The target is a LysM domain-containing protein from Clostridium, and the sequence used here may be only part of the full protein. The site centres on a group of β-strands where hydrophobic side chains lie among arginines and lysines, with loops and short helices nearby.

Target sequence: MSYAIFFRDEEEKVTIRLPTNPEEISKSIECESEEYEVLKLGKISVPGVKGLMEVKFEAQFPHRASTLVETKNKFKGPDYYISKFNSWMKNKKTVRFICTNGITRDLSILVTITSLEIKETAGEEGDYYTSFSLKEYVPYSLKELKTNPSIAYKPPTPTRKASPPKPANKMYTIVRGDCLWNIAKKYLGNGARWTEIYKINRPPLGNNPNLIYPGQRIKIP

The starting design is a helical minibinder of 94 residues: SEYDAENMTPAEIKYAFKLIDDALDDLEEYFEEYKEENGEILKELRKLKEKYLKGEISDETFDFMKEKVESDDDDVQFNANTVLIYAKRLRLDN

In silico complex, binder last:
């Protein structure tokens, strides 16, 4: 696996790969220890509970595609990325963060974005350099509680996909020159039905139904 | 801890299997919706995961084979990476 950084909102199934890899990634974990005074022995230190991980890095979001951009054929400008990250911060979303480099142990953790600092530099107008601070989130279900062995709520076993058959939504990849009207006319038989396509694709579609980009995948009802 | 593969809690083990299963389900839906002839990345992932968790291939072979699991689609690559990462964590917990 090559060096790659991903975020995924698992609820909405929205995946974002960073368009450029950061030069470095800082991962820090702290443990808190406590000191006790023991008769005749003096102070001793007892290891504390392992703390939550913090991840920090700076990433570039270029306004033009280049050979260094991982998403050249489906390029998105900085506003796409920043808008998504701001939405996650505003809504206090927990997202899954994956960092792979093919050499060291790959990272996969749930995080919240605690800080997002956006910089533009004269001479590189339109390019954003963004500093991320991520904090690990550990869901309650992963914390051990020894209250009663038989009281753990058994979540429904995820059923295999043996449910009653439903027709799968057809996926369509947007190409240059598309609009939702033309797509609805072609696949739903009526251009006016573009609102049905828009409704089930928000997200990732924003507040303007005319802002669609080649390479985006959308569901067709 | 989550980085110490030898010390996963029962809850962490259950979570790892859930993430693998959810990632494979998402891949299955993706390839069904696109009706791509080539669901080979999904077939390759299932085979690699099963053999590795059963101990039929070595860590070195697994690490070599996982480098061949690539996709230009970010959703596909994310889900593939999820399967591979958590299969490795579960195996090291053995």

All structures and binding outcomes described here are computational estimates, and none comes from measurement. Each mutant is made from, and compared with, the best design so far, called the template. At the start, the binder's fourth helix lies across target Phe6, Arg8, Thr15, Arg96, Ile98 and Ser108, while acidic residues of its first helix pair with target Arg8 and Lys13.

The first mutant combines Phe78Lys and Tyr86Phe in the fourth helix. Binder Phe78 rests against target Phe6, Arg8, Thr15, Arg96 and Ile98, and Tyr86 hydrogen-bonds to the backbone and side chain of target Ser108. The pair is predicted to weaken binding greatly and is discarded. The mutant cannot be placed on the target with confidence. A lysine probably fits poorly among hydrophobic and positive groups, and phenylalanine lacks the hydrogen-bonding hydroxyl, but the two effects cannot be separated.

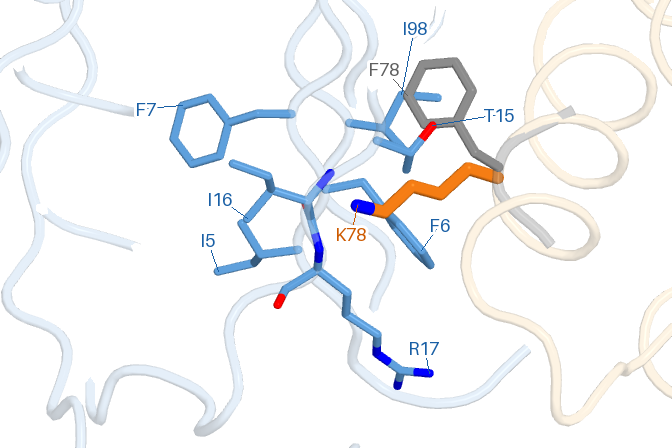
Phe78Lys laid onto the earlier pose near target Phe6, Thr15, Arg17 and Ile98, with the old side chain gray, the new one orange and target residues blue. Dashes in these pictures mark polar contacts in a single prediction; only those that persist from model to model count as bonds in the text.

Asp26Tyr replaces a first-helix aspartate that forms salt bridges with target Arg8 and Lys13. Predicted binding is about the same, and the template stays. The tyrosine finds no lasting partner, while the binder shifts and its Ile13 meets target Trp181. The salt bridges may be dispensable, or the new packing may offset their loss.

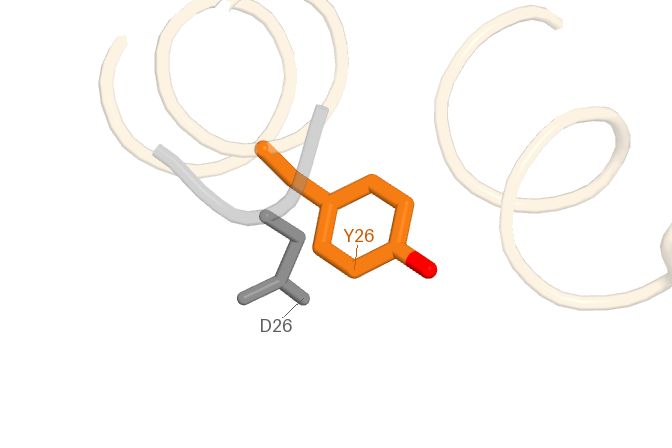
Asp26Tyr, with no target residue near enough to draw.

Tyr86Leu and Arg89Trp change the tyrosine bonded to target Ser108 and an arginine that only grazes target Asp106, Leu107 and Ser108. This mutant is far inferior by the score. Leu86 scarcely reaches Ser108, Trp89 hydrogen-bonds to the Asp106 backbone, and in the shifted pose binder Ala11 and Thr82 lose their packing against target Leu142 and Arg96, respectively. Loss of the tyrosine's hydrogen bonds is a plausible cause, although the bulky tryptophan may also contribute.

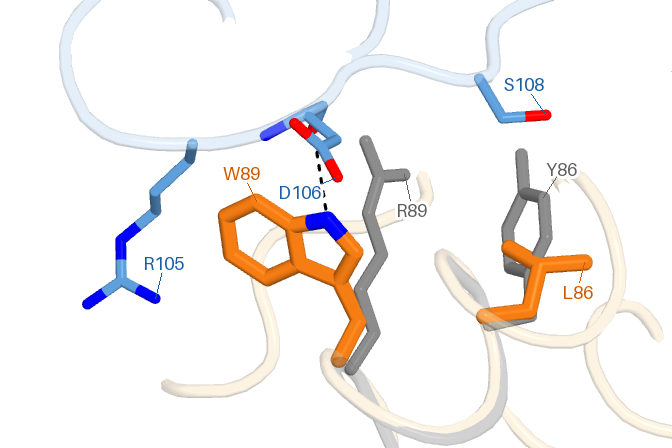
Tyr86Leu and Arg89Trp beside target Arg105, Asp106 and Ser108.

Asp25Glu lengthens a first-helix side chain that has no stable contact with the target. The mutation is predicted to boost binding, and this mutant becomes the template. Glu25 has no stable contact either, but the binder moves so that its Ile13 lies against target Cys179, Trp181 and Asn182. The benefit therefore seems indirect, perhaps arising because glutamate suits a helix better than aspartate does.

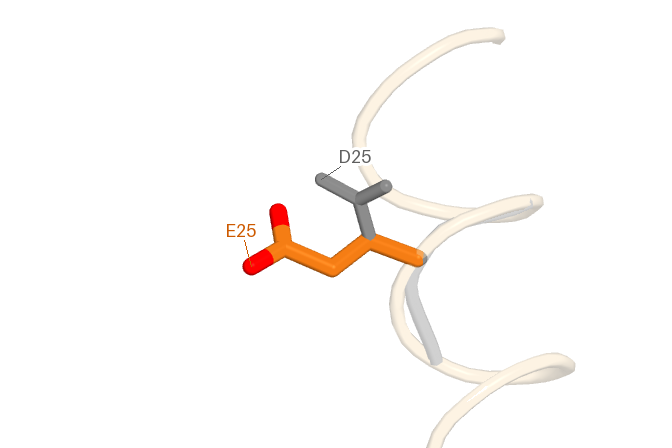
Asp25Glu, with no target residue within drawing distance.

With Glu25 carried forward, Lys66Arg alters a third-helix lysine that touches target Met1 and forms a salt bridge with target Asp106. Binding is expected to be essentially unchanged, so the lysine stays. Arginine reproduces both interactions, and binder Glu2 and Tyr3 gain packing against target Leu107 and Met53. Either positive side chain appears to serve.

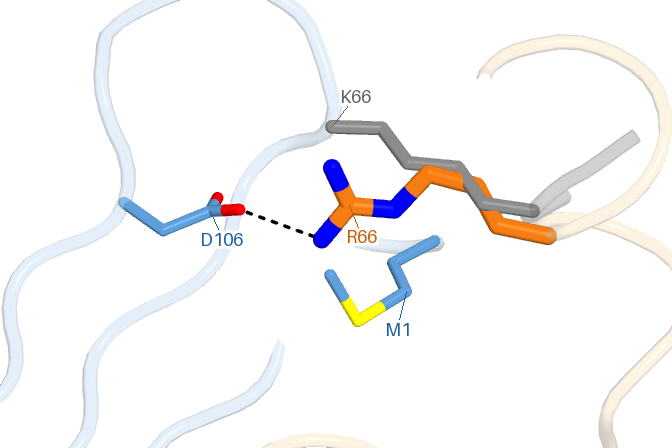
Lys66Arg with target Met1 and Asp106.

In the Glu67Asp and Asp74Asn mutant, the original glutamate brushes target Met1 and Gly102, and the original aspartate leans on target Arg17. The result is level with the template by the score and is not kept. Asp67 has no steady partner, Asn74 lies against target Thr15, and binder Lys66 loses target Met1 and Asp106. A negative charge at position 74 thus seems unnecessary, despite the neighbouring arginine.

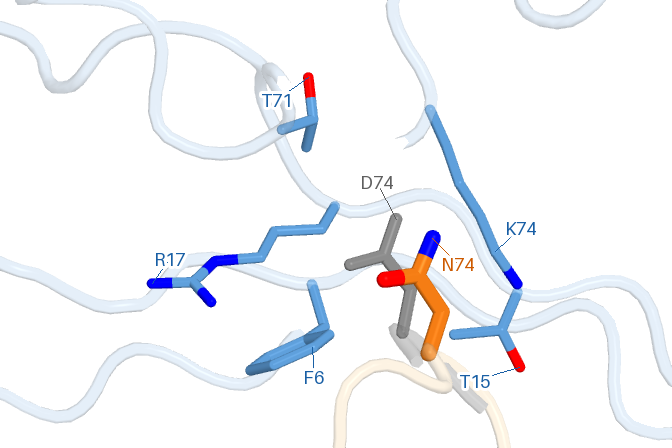
Asp74Asn among target Phe6, Thr15, Arg17, Thr71 and Lys74.

Pro10Leu removes a proline, early in the first helix, that sits against target Asn182. It makes little difference to predicted binding. The leucine holds no contact, and as the pose shifts, binder Gln77 gains a hydrogen bond to target Arg17, while Ile13 leaves target Asn182 and Lys66 leaves target Met1 and Asp106. These changes may roughly cancel.

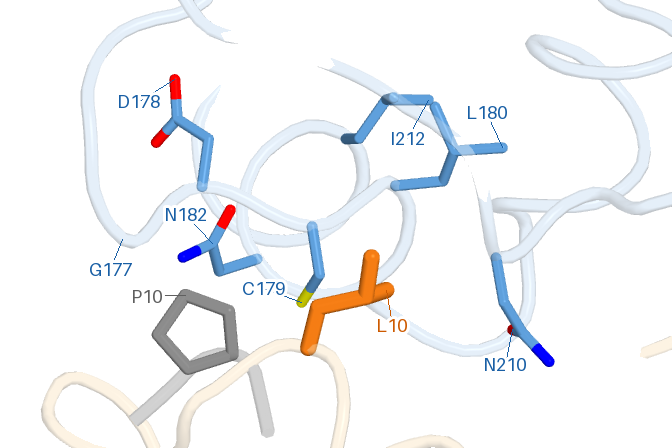
Pro10Leu near target Asp178, Cys179, Asn182 and Asn210.

Glu12Asp shortens a glutamate paired with target Lys146, and the accompanying Asn94Asp changes the binder's C-terminal residue, which lightly touches target Lys185. Together they are predicted to diminish binding. Asp12 loses the salt bridge, while Asp94 meets target Asn190 and hydrogen-bonds to the backbone of target Gly191. Binder Ile13, Phe17 and Asp74 also lose packing. The shorter reach at position 12 could be responsible, but neither mutation is tested alone.

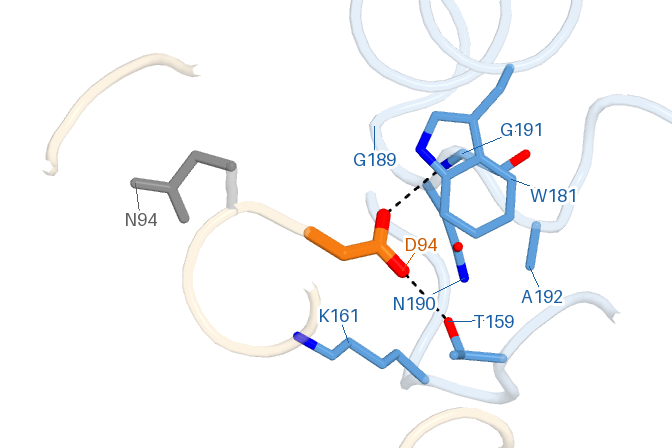
Asn94Asp near target Trp181, Asn190, Gly191 and Ala192.

Ser1Glu and Asn81Ser affect an N-terminal serine with no fixed partner and a fourth-helix asparagine that contacts target Met1. The mutant is expected to bind about as well as the template, which is retained. Glu1 just reaches target Arg105, Ser81 only skims target Met1 and Thr100, and a shift takes binder Ile13 off target Cys179, Trp181 and Asn182. The asparagine's amide apparently contributes little.

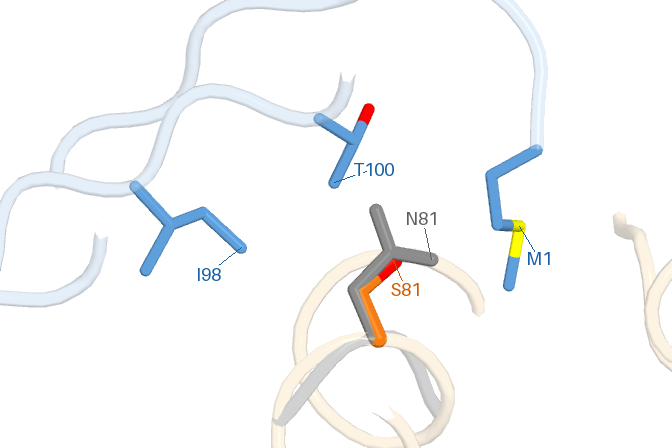
Asn81Ser facing target Met1, Ile98 and Thr100.

Asn79Tyr and Arg89Trp place aromatic rings on the fourth helix, where Asn79 has marginal contact with target Arg8 and Arg89 now hydrogen-bonds to the backbone of target Asp106. A much weaker binder is expected. Tyr79 hydrogen-bonds to target Arg8 and Glu10, and Trp89 rests on target Ser108, yet the pose moves and binder Ile13 and Phe17 lose packing around target Trp181. Trp89 is common to this mutant and an earlier poor one, which casts suspicion on its bulk without isolating it.

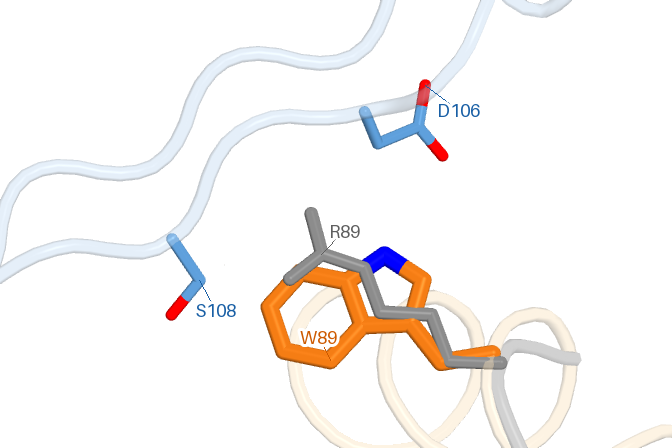
Arg89Trp beside target Asp106 and Ser108.

Arg89Glu reverses the charge of that same arginine, the partner of the target Asp106 backbone. The mutant is neither superior nor inferior by the score, and Arg89 remains. Glu89 forms a salt bridge with target Arg105 in a shifted pose, while binder Ile13 and Asp93 lose target Asn182 and Lys185. This edge of the site seems able to offer a partner to either charge.

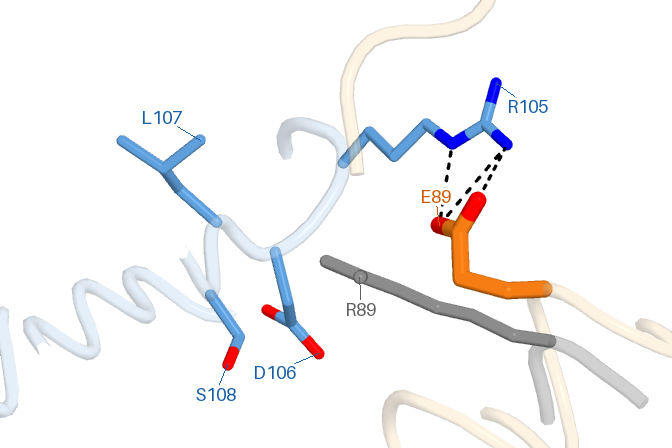
Arg89Glu with target Arg105, Asp106, Leu107 and Ser108.

Asp74Pro and Asn81Leu replace polar fourth-helix residues that touch target Arg17 and Met1, respectively. The combination is predicted to strengthen binding, and both mutations join Glu25 in the template. Pro74 stays against Arg17, and Leu81 contacts target Phe6 and Thr100 as well as Met1. In the adjusted pose, binder Val69 and Glu70 engage Met1 in place of Lys66, Phe17 moves from target Trp181 to Trp194, and Ile13 leaves target Asn182. Leucine probably fills the largely nonpolar patch better, and proline may steady the start of the helix, so the credit cannot be assigned to either alone.

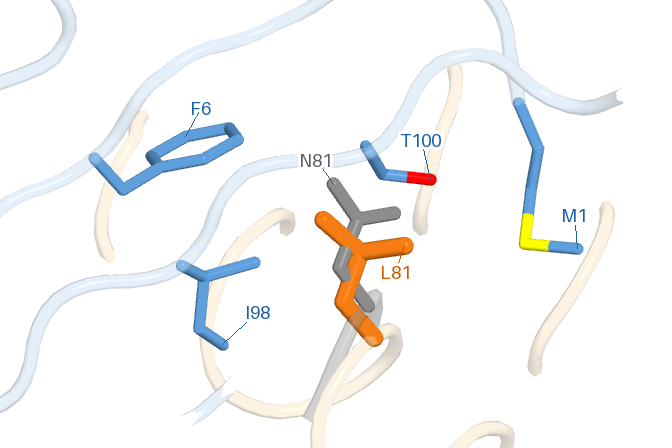
Asn81Leu among target Met1, Phe6, Ile98 and Thr100.

Glu6Lys and Gly39Lys add positive charge to this template. Binder Glu6 lies against target Lys185 and hydrogen-bonds to it through its own backbone, whereas Gly39, in the second helix, has no regular target contact. Binding is predicted to diminish sharply. Neither lysine engages the target, and binder Leu92 loses target Trp194. Repulsion between the new Lys6 and target Lys185 is a reasonable inference, though an effect of Lys39 is not excluded.

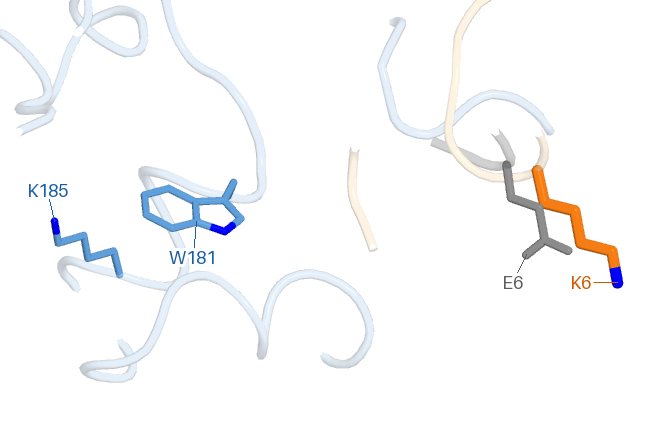
Glu6Lys near target Trp181 and Lys185.

Asp4Phe and Lys66Arg change residues that, in the current template, both lack a persistent target contact. The mutant is comparable by the score and is set aside. Neither new side chain finds a partner, which may explain the indifference, although a shift separates binder Lys14 from the target Asp178 backbone and Leu92 from target Trp194.

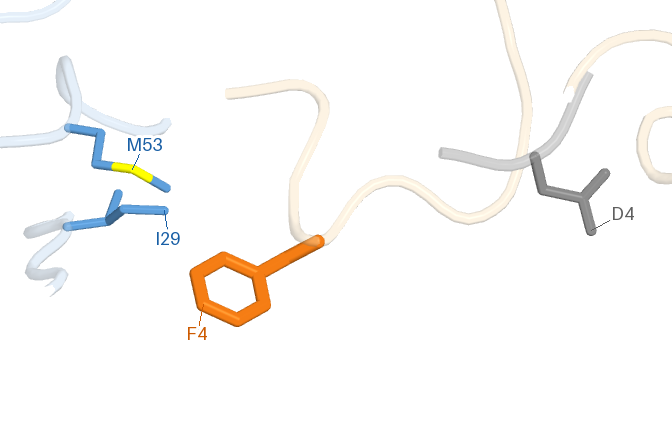
Asp4Phe with target Ile29 and Met53.

Glu2Asp shortens a residue of the binder's N-terminal loop that forms a salt bridge with target Lys50. No appreciable change in binding is predicted, and the template stands. The salt bridge disappears and the binder shifts, with its Phe17 trading target Trp194 for Pro155 and its Ile13 and Lys14 losing contacts. An ion pair on a probably flexible terminus appears to be worth little.

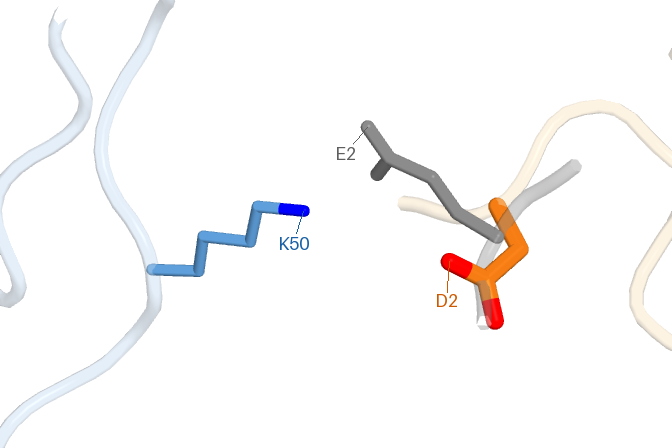
Glu2Asp beside target Lys50.

Lys14Ile is paired with Leu53Phe. Binder Lys14 hydrogen-bonds to the backbone of target Asp178 and rests on target Cys179, while Leu53 makes only glancing contact with target Tyr198, Arg202, Asn207 and Pro209. This is expected to be a far weaker binder. Ile14 settles against target Trp181, Trp194, Pro209 and Asn210, but Phe53 has no stable contact, and the altered pose costs binder Tyr3, Pro10 and Ile13 some packing. The added hydrophobic contact may come at the price of a better overall fit, with either mutation possibly to blame.

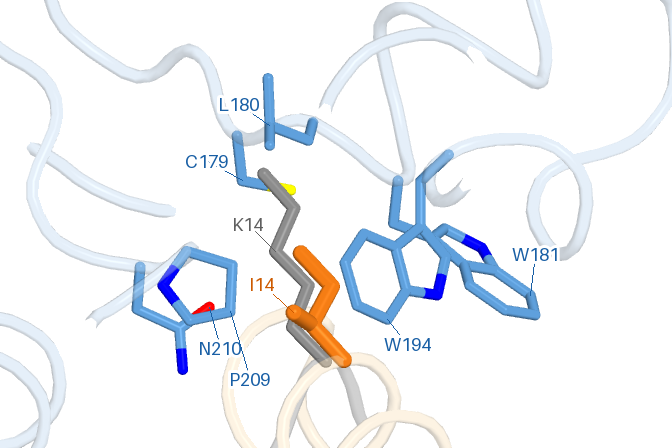
Lys14Ile among target Cys179, Trp181, Trp194, Pro209 and Asn210.

Glu2Asp returns alongside Lys68Arg, changing the partner of target Lys50 and a third-helix lysine with no steady interface role. By the score, the mutant is greatly inferior. Neither new residue holds on to the target, and binder Glu70 and Leu81 both lose target Met1. Because Glu2Asp alone is neutral, Lys68Arg or the combination is implicated, though the contacts do not show how so conservative a change acts.

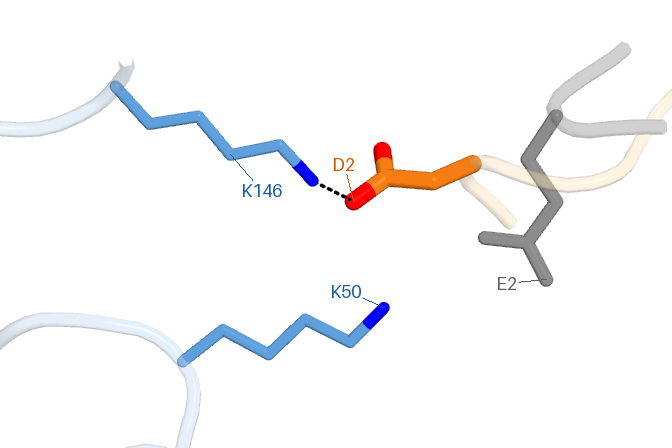
Glu2Asp with target Lys50 and Lys146.

Asp4Phe is also made alone, replacing the loop aspartate that has no consistent target partner. Predicted binding stays close to that of the template. Phe4 remains unengaged, and the pose shifts, bringing binder Arg89 near the like charge of target Arg105 and removing contacts made by binder Tyr3, Pro10 and Lys14. The ring presumably has no pocket within reach.

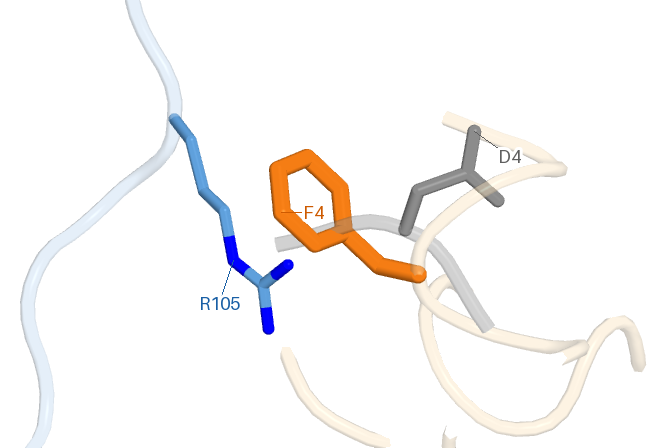
Asp4Phe near target Arg105.

The best design overall carries Asp25Glu, Asp74Pro and Asn81Leu. It is expected to be a stronger binder than the starting design, and its interface is modelled with confidence.

Final sequence: SEYDAENMTPAEIKYAFKLIDDALEDLEEYFEEYKEENGEILKELRKLKEKYLKGEISDETFDFMKEKVESDDPDVQFNALTVLIYAKRLRLDN

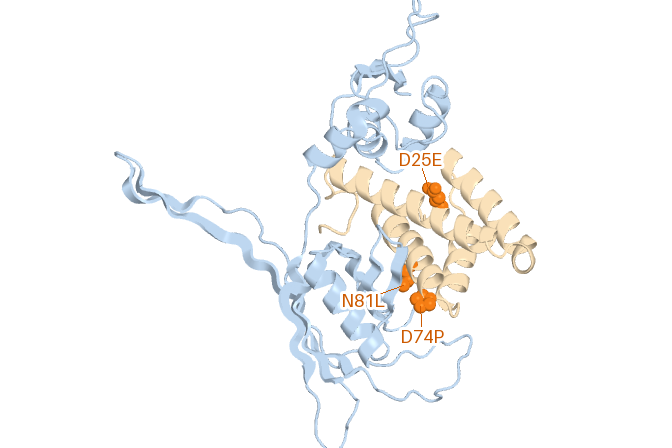
The final complex, with the target pale blue, the binder pale orange and the side chains of Asp25Glu, Asp74Pro and Asn81Leu as orange spheres.

The predictions favor a binder whose fourth helix covers the target's strands with nonpolar side chains: an aromatic residue at 78 against target Phe6 and Ile98, leucine at 81 against target Met1, Phe6 and Thr100, and isoleucine at 85 against target Ile98. Polar groups border this core, with binder Asp75 paired to target Arg8, Thr82 to target Arg96 and Tyr86 to target Ser108. Proline at 74 is favored together with Leu81, and glutamate at 25 helps without a steady contact of its own. A second surface, formed by binder Glu6, Ile13, Lys14 and Phe17, meets target Lys185, Trp181, Asp178 and Trp194, respectively.

Binder positions 2, 4, 10, 26 and 66 tolerate the single mutations tried, without predicted gain, and position 89 accepts either charge. The predictions most disfavor mutants that put lysine at 78 or 6, remove the tyrosine at 86, put tryptophan at 89 or isoleucine at 14, or combine Arg68 with Asp2. They also disfavor Asp12 with Asp94, less severely. Each of these warnings rests on double mutants. New contacts at a mutated residue are a poor guide on their own, because several of the weakest predicted binders gain them while losing packing elsewhere.